Student: A leucine on one helix of the target, an Asp23/Gls24 family envelope stress response protein from Bacillaceae, lies amid the contacts with this nanobody.

The target sequence is: MKKSGKIMPKQNREVCRAVCAIVHANINENVFFQQSGVKTRISRLRRNAFADNGVIVELDQGYVKIKVYVDTIVGEYSILLNATELQKNLEEDIVLLTSFLPKEIDVIITGINVKKTQ

The starting binder is: QVQLQESGGGLVQAGGSLRLSCAASGNISSSNPAGWYRQAPGKEREFVAGIAKTFTNYADSVKGRFTISRDNAKNTVYLQMNSLKPEDTAVYYCAARDYETGVTYWGQGTQVTVSS

Here is the predicted structure of the unmutated complex.
Amino acid sequence: MKKSGKIMPKQNREVCRAVCAIVHANINENVFFQQSGVKTRISRLRRNAFADNGVIVELDQGYVKIKVYVDTIVGEYSILLNATELQKNLEEDIVLLTSFLPKEIDVIITGINVKKTQ
Amino acid sequence: QVQLQESGGGLVQAGGSLRLSCAASGNISSSNPAGWYRQAPGKEREFVAGIAKTFTNYADSVKGRFTISRDNAKNTVYLQMNSLKPEDTAVYYCAARDYETGVTYWGQGTQVTVSS
């Protein structure tokens, strides 16, 4: 979709909302991570980014870039391996549920919690 | 191992309606994403609609006319197609993700033909 002006086109905003929903669903089903509450740091977003509850989405000519901010849950497991698996699941879901290709997915750890909250 | 079977395709007049069904054999959780795609003769396969646990998404060309839904008890995904146009003529495929295996499964397709 070609950008037409000073704000993100409606069609691109809808894709960004779908991408955010995909990310939130994957975090909610993941036992190793939970959503971060660090909104203040996210408020410094570039104008061309869409943000929703710790997820930042940028669209570029059929590609999508994602930053997702999570807290890790204390336990005996590899944070790196589990973050990689989250990235893989996100990539496959984005390809299945949208026409966009994931170019970059950054999983950013902002904290550690003892127990996952609902 | 999962098999997807589409049904409900056929010939319909422009302005009419059809309901496609995609029944899954095997264990696919209701939280796994599923979708509908279509391929017209001589064209690339294109996304039509997707359904996940918390949202639905539609291609712009079908928004407002098509509705994707899911019956978890029957392990079946539906595509209600209203206000059909000749340009909706295509083979319609369903697909579903299986998070346990990491595999995306595809059905064999069902033909939808919309006459003017």
């Amino acid at each position: 979709m070609k950008k037409s002006g000073k704000i993100m086109p409606k069609q691109n905003r809808e894709v960004c909302r779908a991408v955010c929903a995909i990310v939130h669903a994957n975090i909610n089903e993941n036992v190793f991570f939970q959503q971060s509450g660090v909104k203040t740091r996210i408020s410094r977003l570039r104008r061309n980014a869409f943000a929703d509850n710790g997820v930042i989405v940028e669209l570029d000519q059929g590609y999508v870039k994602i930053k997702v901010y999570v807290d890790t849950i204390v336990g005996e497991y590899s944070i790196l391996l589990n973050a990689t698996e989250l990235q893989k699941n996100l990539e496959e879901d984005i390809v299945l549920l949208t026409s966009f290709l994931p170019k970059e997915i950054d999983v950013i750890i902002t904290g550690i919690n003892v127990k996952k909250t609902q | 191992q999962v098999q997807l079977q589409e049904s409900g395709g056929g010939l319909v007049q422009a302005g009419g309606s059809l309901r496609l069904s995609c029944a899954a054999s095997g264990n696919i959780s209701s939280s796994n994403p599923a979708g509908w795609y279509r391929q017209a003769p001589g064209k690339e396969r294109e996304f039509v609609a997707g359904i996940a646990k918390t949202f639905t998404n539609y291609a712009d060309s079908v928004k407002g006319r098509f509705t994707i839904s899911r019956d978890n008890a029957k392990n079946t995904v539906y595509l209600q197609m209203n206000s059909l146009k000749p340009e909706d003529t295509a083979v319609y495929y369903c697909a579903a993700r299986d998070y346990e295996t990491g595999v995306t499964y595809w059905g064999q397709g069902t033909q939808v033909t919309v006459s003017s």

What surrounds that leucine?

Tutor: Target Leu97 meets binder Pro33, Phe47 and Phe55, and its backbone hydrogen-bonds to binder Asn57. All structures and outcomes here are predictions, untested by experiment. Each candidate is compared with the parent, the best design so far. Replacements are always in the binder, and their contact partners belong to the target.

Student: What does Lys53Tyr do in CDR2?

Tutor: Lys53 forms a salt bridge with Glu29. The candidate ranks far lower, with no reliable binding pose predicted. The bulky ring may fit poorly here.

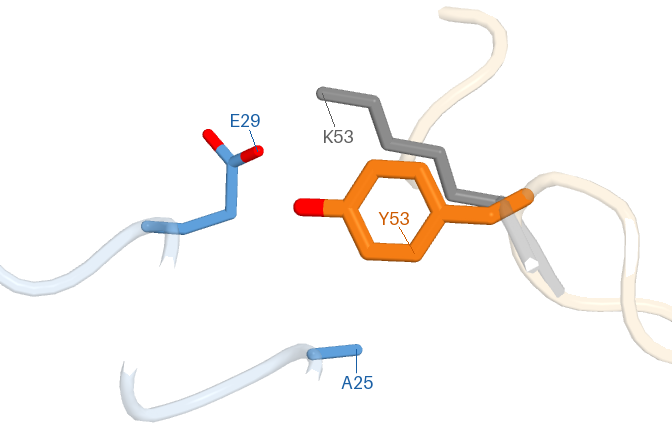
Lys53Tyr is overlaid near target Ala25 and Glu29, with the old side chain gray, the new one orange and target residues blue. Each close-up shows one of several predicted models, with close polar atoms joined by dashes; the text follows the consensus of the predictions, so the two can differ.

Student: And Phe55Val, in the same loop?

Tutor: Phe55 rests against Ala21, Ile22 and Leu97. Valine is far inferior by the score, and the binder's placement becomes uncertain. This parent probably depends on the ring's broad hydrophobic contact.

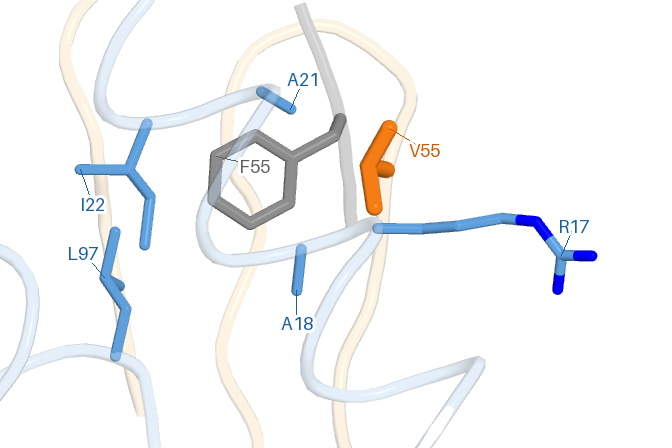
Phe55Val is shown with target Ala21, Ile22 and Leu97.

Student: What about Ala52Leu, also in CDR2?

Tutor: Ala52 only grazes Leu97. This candidate ranks far higher and becomes the parent. Leucine reaches Ile22, Ala25 and Leu97, while binder Pro33 gains contact with Asp93. The longer side chain likely fills a hydrophobic gap between the target's helices.

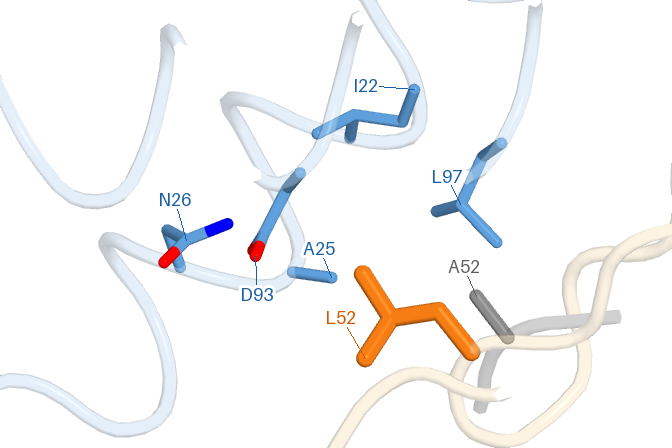
Ala52Leu is shown with target Ile22, Ala25 and Leu97.

Student: How do Lys53His and, in CDR3, Tyr99Ile fare together?

Tutor: Lys53 pairs with Glu29, and Tyr99 lies against Asp93 and hydrogen-bonds to it. The pair ranks lower. Histidine merely brushes Ala25, isoleucine hardly reaches Asn89, and framework Tyr37 loses its hydrogen bond to the Val95 backbone. Lost polar contacts may be responsible, though neither replacement is isolated.

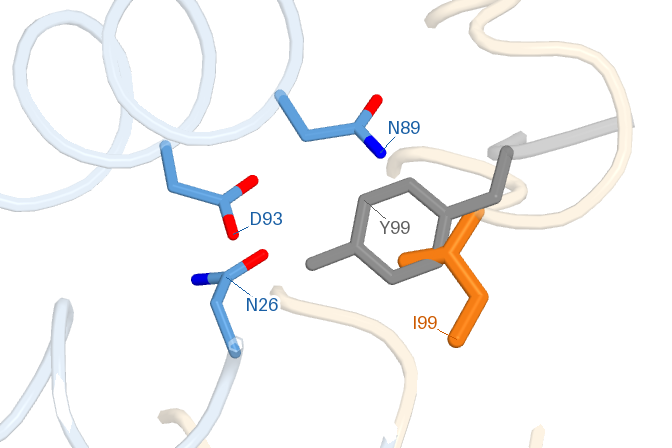
Tyr99Ile is shown with target Asn26, Asn89 and Asp93.

Student: What happens with Leu52Ile?

Tutor: Leu52 sits against Ile22, Ala25 and Leu97. Its isomer is inferior by the score. Isoleucine keeps Ala25 and Leu97 but misses Ile22, although binder Tyr99 gains a hydrogen bond to Asn26. Branching nearer the backbone seems to suit this gap less well.

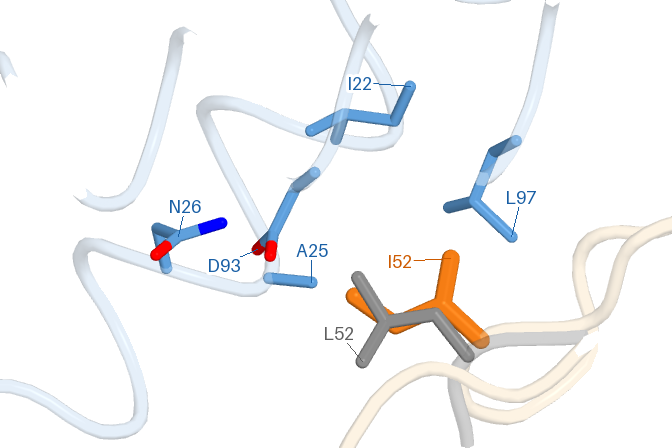
Leu52Ile appears beside target Ile22, Ala25 and Leu97.

Student: And Lys53Ser with Arg97Glu, in CDR3?

Tutor: Lys53 pairs with Glu29. Binder Arg97 forms salt bridges with Glu92 and Asp93, hydrogen-bonds to Asn89 and touches Leu96. The candidate ranks far lower, and no dependable complex emerges. Glutamate would plausibly be repelled by this acidic patch, but the serine may contribute too.

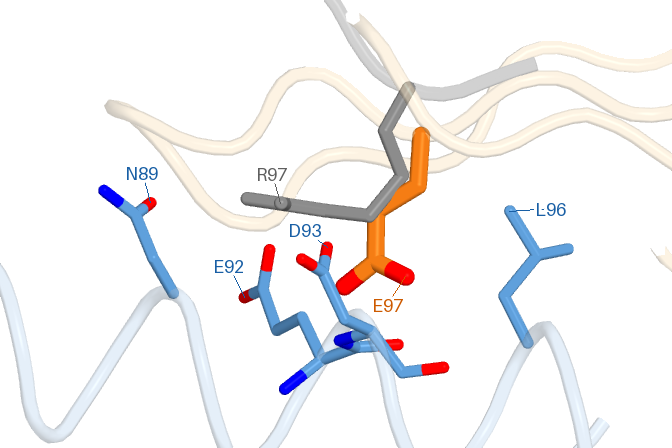
Arg97Glu is overlaid near target Glu92 and Asp93.

Student: What about Pro33Ser, in CDR1, with Arg97Tyr?

Tutor: Pro33 touches Asp93, Leu96 and Leu97, and Arg97 has the contacts just described. This combination is superior by the score and is carried forward. Serine hydrogen-bonds to Asp93 and still touches Leu97. Tyrosine lies along Asn89 and Glu92, keeping the bond to Asn89, and binder Thr104 gains one to Glu92. Together these contacts apparently outweigh the lost salt bridges.

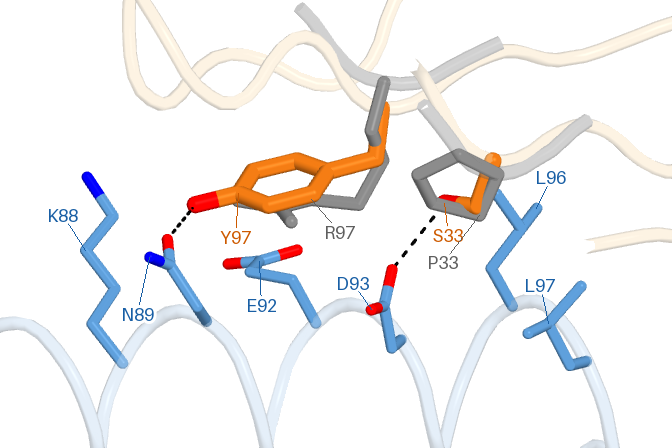
Arg97Tyr and Pro33Ser appear with target Asn89, Glu92, Asp93 and Leu97.

Student: Suppose Leu52Ile, Thr54Ser, Phe55Val and Tyr99Arg come together?

Tutor: Leu52 and Phe55 both touch Ile22 and Leu97, Tyr99 bonds to Asp93, and Thr54 has no steady partner. The result ranks lower. Arginine pairs with Asp93 and bonds to Asn26, while serine stays free. Valine touches only Ala21, and isoleucine also misses Ile22, so thinner hydrophobic packing is a likely cause.

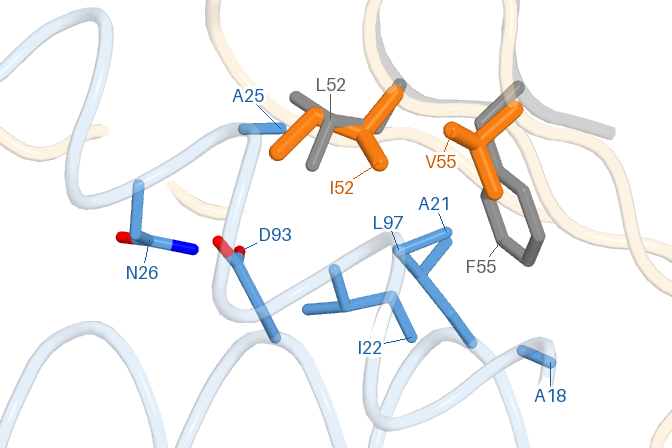
Leu52Ile and Phe55Val appear with target Ala21, Ile22 and Leu97.

Student: What does Lys53Ala do?

Tutor: In this parent, Lys53 scarcely reaches Glu29. The candidate is about level by the score, and the parent stays. Alanine has no steady contact, and binder Thr104 loses its bond to Glu92. The lysine appears dispensable here, which suggests that tyrosine's earlier cost involves more than lost charge.

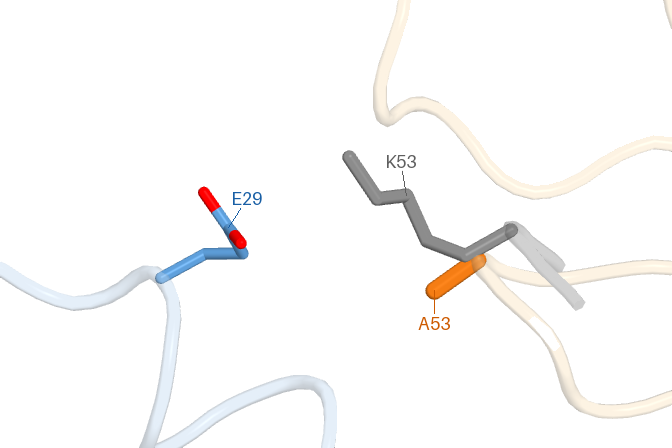
Lys53Ala is shown with target Glu29.

Student: And Leu52Tyr?

Tutor: Leu52 still spans Ile22, Ala25 and Leu97. Tyrosine ranks lower. It loses Ile22, although binder Lys53 gains contact with Glu29. A flat ring with a polar tip probably matches the gap less closely.

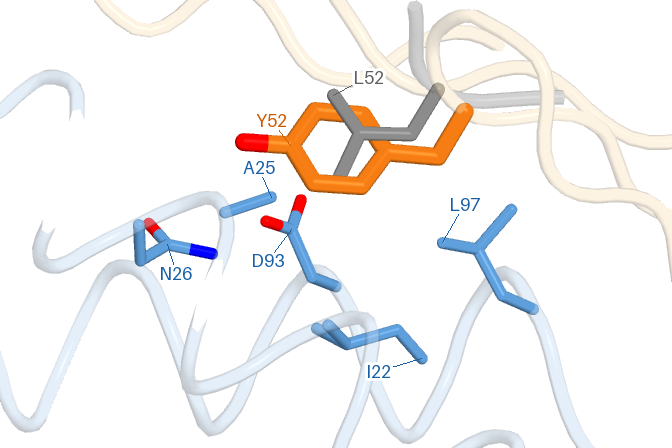
Leu52Tyr is shown with target Ile22, Ala25 and Leu97.

Student: How about Tyr99Ser and Gly102Asp, both in CDR3?

Tutor: Tyr99 bonds to Asp93, and the Gly102 backbone to Lys88. By the score, this candidate is inferior. Serine touches Asn89 instead, and aspartate forms a salt bridge with Lys88 but sits near the like-charged Glu85. Binder Thr104 also loses its bond to Glu92. Repulsion and lost hydrogen bonds may outweigh the new bridge.

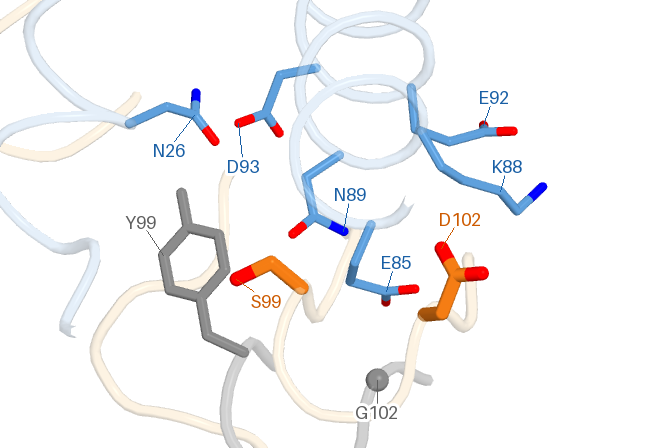
Tyr99Ser and Gly102Asp appear with target Glu85, Lys88 and Asp93.

Student: What comes of Ser31Ile, Phe55Val, Asp98Ser and Thr101Leu?

Tutor: Only Phe55 has steady contacts, with Ala18, Ala21, Ile22 and Leu97. The candidate ranks higher, and all four replacements enter the parent. Valine touches just Ala21, and the other three still have no steady partner. Elsewhere, binder Leu52 gains contact with Asp93, Lys53 with Glu29 and Asn57 with Ala18, while Ser33 loses Leu97. These contacts do not clearly explain the gain. Leu52, by covering Ile22, may help make the ring expendable.

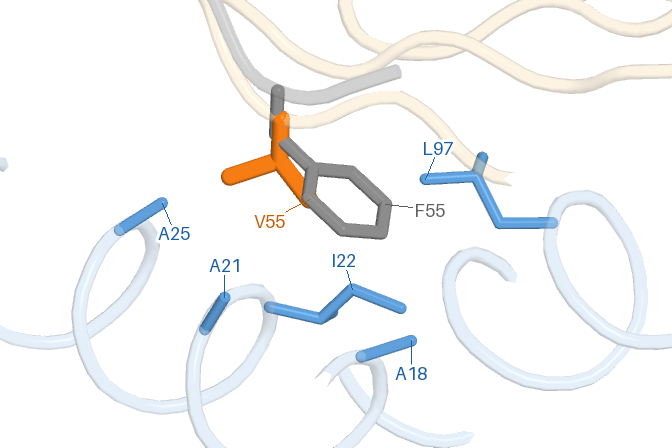
Phe55Val appears beside target Ala18, Ala21, Ile22 and Leu97.

Student: And Ser33Lys, Gly35Glu, Tyr99Asn and Thr104Gln?

Tutor: Ser33 bonds to Asp93, Tyr99 to Asn26 and Asp93, and Thr104 to Glu92, while Gly35 in CDR1 skims Leu96. This set is far inferior by the score and yields no trustworthy pose. Long charged side chains at 33 and 35 may crowd the interface just as its hydrogen bonds are disturbed.

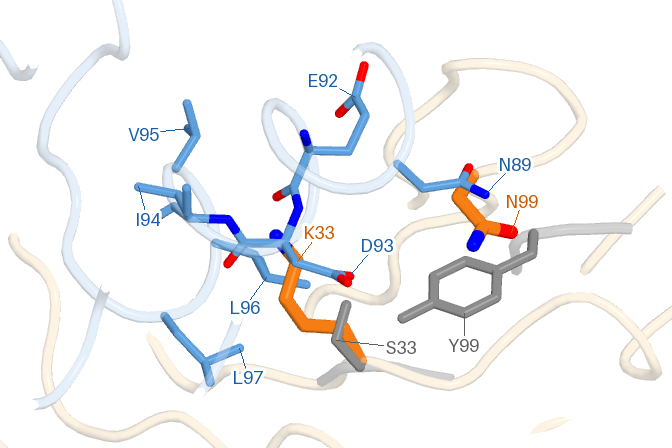
Ser33Lys and Tyr99Asn are overlaid near target Asn89, Asp93 and Leu96.

Student: What about Leu52Ile with Tyr99Arg on this parent?

Tutor: Leu52 touches Ile22, Ala25, Asp93 and Leu97, and Tyr99 links Asn26 and Asp93. The pair ranks lower. Arginine keeps the Asn26 bond and forms salt bridges with Glu29 and Asp93, but isoleucine loses Ile22 and Asp93. The added charge seemingly cannot offset poorer packing, though arginine's own effect is unknown.

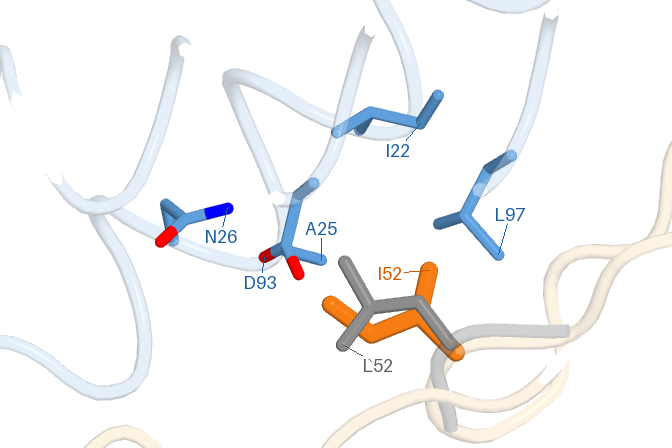
Leu52Ile is shown with target Ile22, Asp93 and Leu97.

Student: How does Gly50Arg fare, in CDR2?

Tutor: Gly50 makes glancing contact with Leu97. Arginine ranks far lower, leaving the binding geometry unresolved. There is probably no room for a long charged side chain so near the target's leucine.

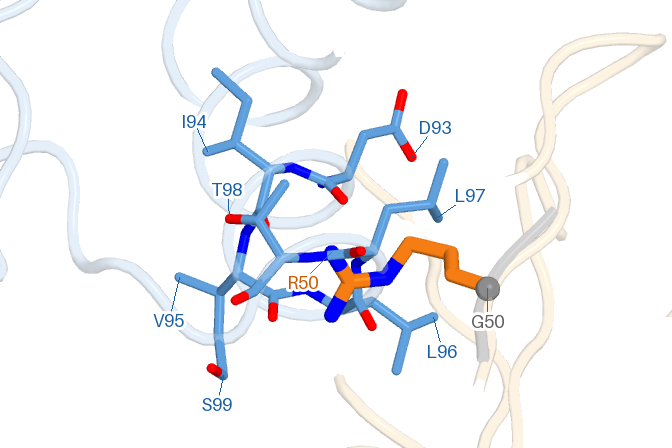
Gly50Arg is overlaid near target Leu96, Leu97 and Thr98.

Student: And Leu52Met, Asn57Asp, Tyr99Arg and Thr104Ser?

Tutor: Leu52 fills its gap, Asn57 touches Ala18 and bonds to the Leu97 backbone, and Tyr99 and Thr104 bond to the acidic patch. The score puts this candidate far lower, with no convincing pose. Aspartate lacks asparagine's side-chain hydrogen-bond donor, which is one possible cause among several.

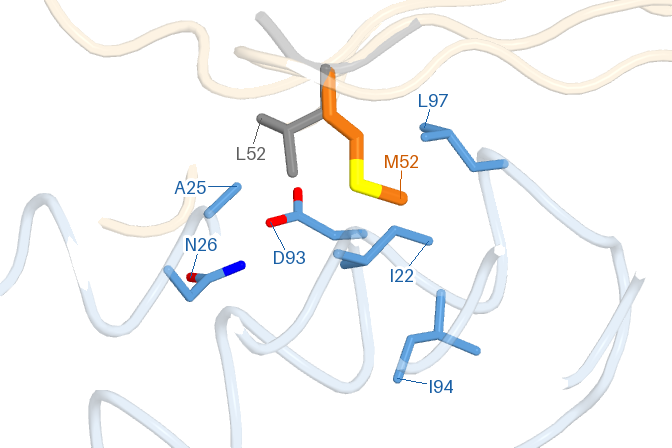
Leu52Met is overlaid near target Ile22, Ala25 and Leu97.

Student: What of Lys53Gly, Thr54Ser, Val55Phe and Tyr97Arg?

Tutor: Lys53 pairs with Glu29, Thr54 has no steady partner, Val55 touches Ala21, and Tyr97 lies along Asn89 and Glu92. The combination is inferior by the score. Phenylalanine regains Ala18 and Ile22, and arginine its bridges to Glu92 and Asp93. However, glycine and serine make no steady contact, binder Leu52 loses Asp93, Asn57 loses Ala18, and Thr104 loses Glu92. Local gains may come at the expense of the wider fit.

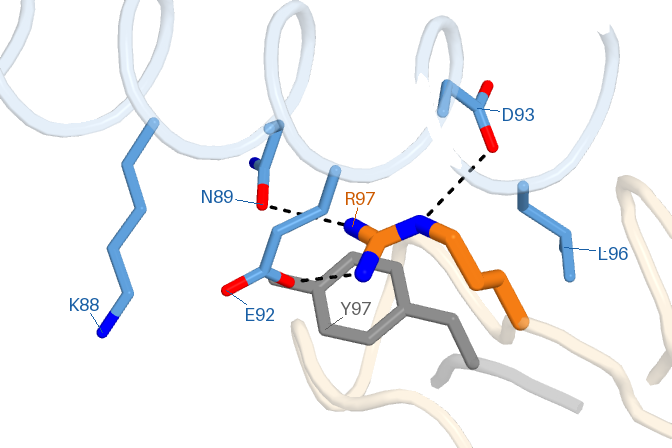
Tyr97Arg is shown with target Asn89, Glu92 and Asp93.

Student: And Ser33Thr, Gly35Ile, Leu52Met and Thr104Ser?

Tutor: Ser33 bonds to Asp93 and Thr104 to Glu92, Gly35 skims Leu96, and Leu52 reaches from Ile22 to Leu97. This candidate ranks far lower and cannot be placed reliably. Branched side chains at 33 and 35 could cause crowding, or methionine could fit poorly, but the effects cannot be separated.

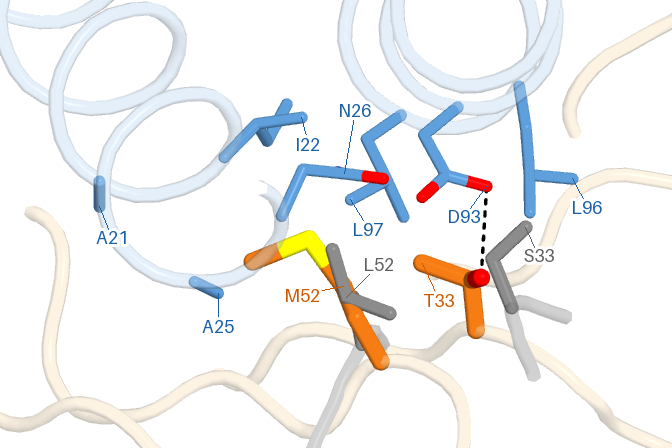
Leu52Met and Ser33Thr appear with target Ile22, Asp93 and Leu97.

Student: Which design is best overall?

Tutor: The one carrying Ser31Ile, Pro33Ser, Ala52Leu, Phe55Val, Arg97Tyr, Asp98Ser and Thr101Leu. It is far superior to the start by the score, and its interface is predicted with confidence.

Its sequence is: QVQLQESGGGLVQAGGSLRLSCAASGNISSINSAGWYRQAPGKEREFVAGILKTVTNYADSVKGRFTISRDNAKNTVYLQMNSLKPEDTAVYYCAAYSYELGVTYWGQGTQVTVSS

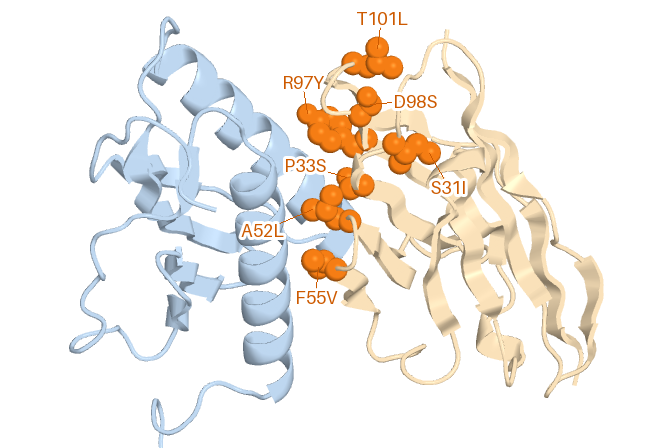
The whole complex shows the target in pale blue and the binder in pale orange, with side chains that differ from the start as orange spheres.

Student: So what does this target want from a binder?

Tutor: The predictions favor leucine at binder position 52, reaching target Ile22, Ala25 and Leu97, over alanine, isoleucine or tyrosine. Position 55 adds hydrophobic contact, with valine sufficing in the final setting but not the starting one. Around target Asn89, Glu92 and Asp93, they favor neutral hydrogen-bonding side chains: Ser33, Tyr97, Tyr99 and Thr104. Binder Tyr37 and Asn57 bond to the target's backbone, Phe47 covers Leu97, and Lys63 pairs with Glu14, though none is varied alone.

The predictions argue against arginine at 50 and tyrosine at 53 and, less certainly, against bulk at 33 or 35 and negative charge at 57, 97 or 102. Extra salt bridges do not lift a candidate here when packing or hydrogen bonds are lost with them.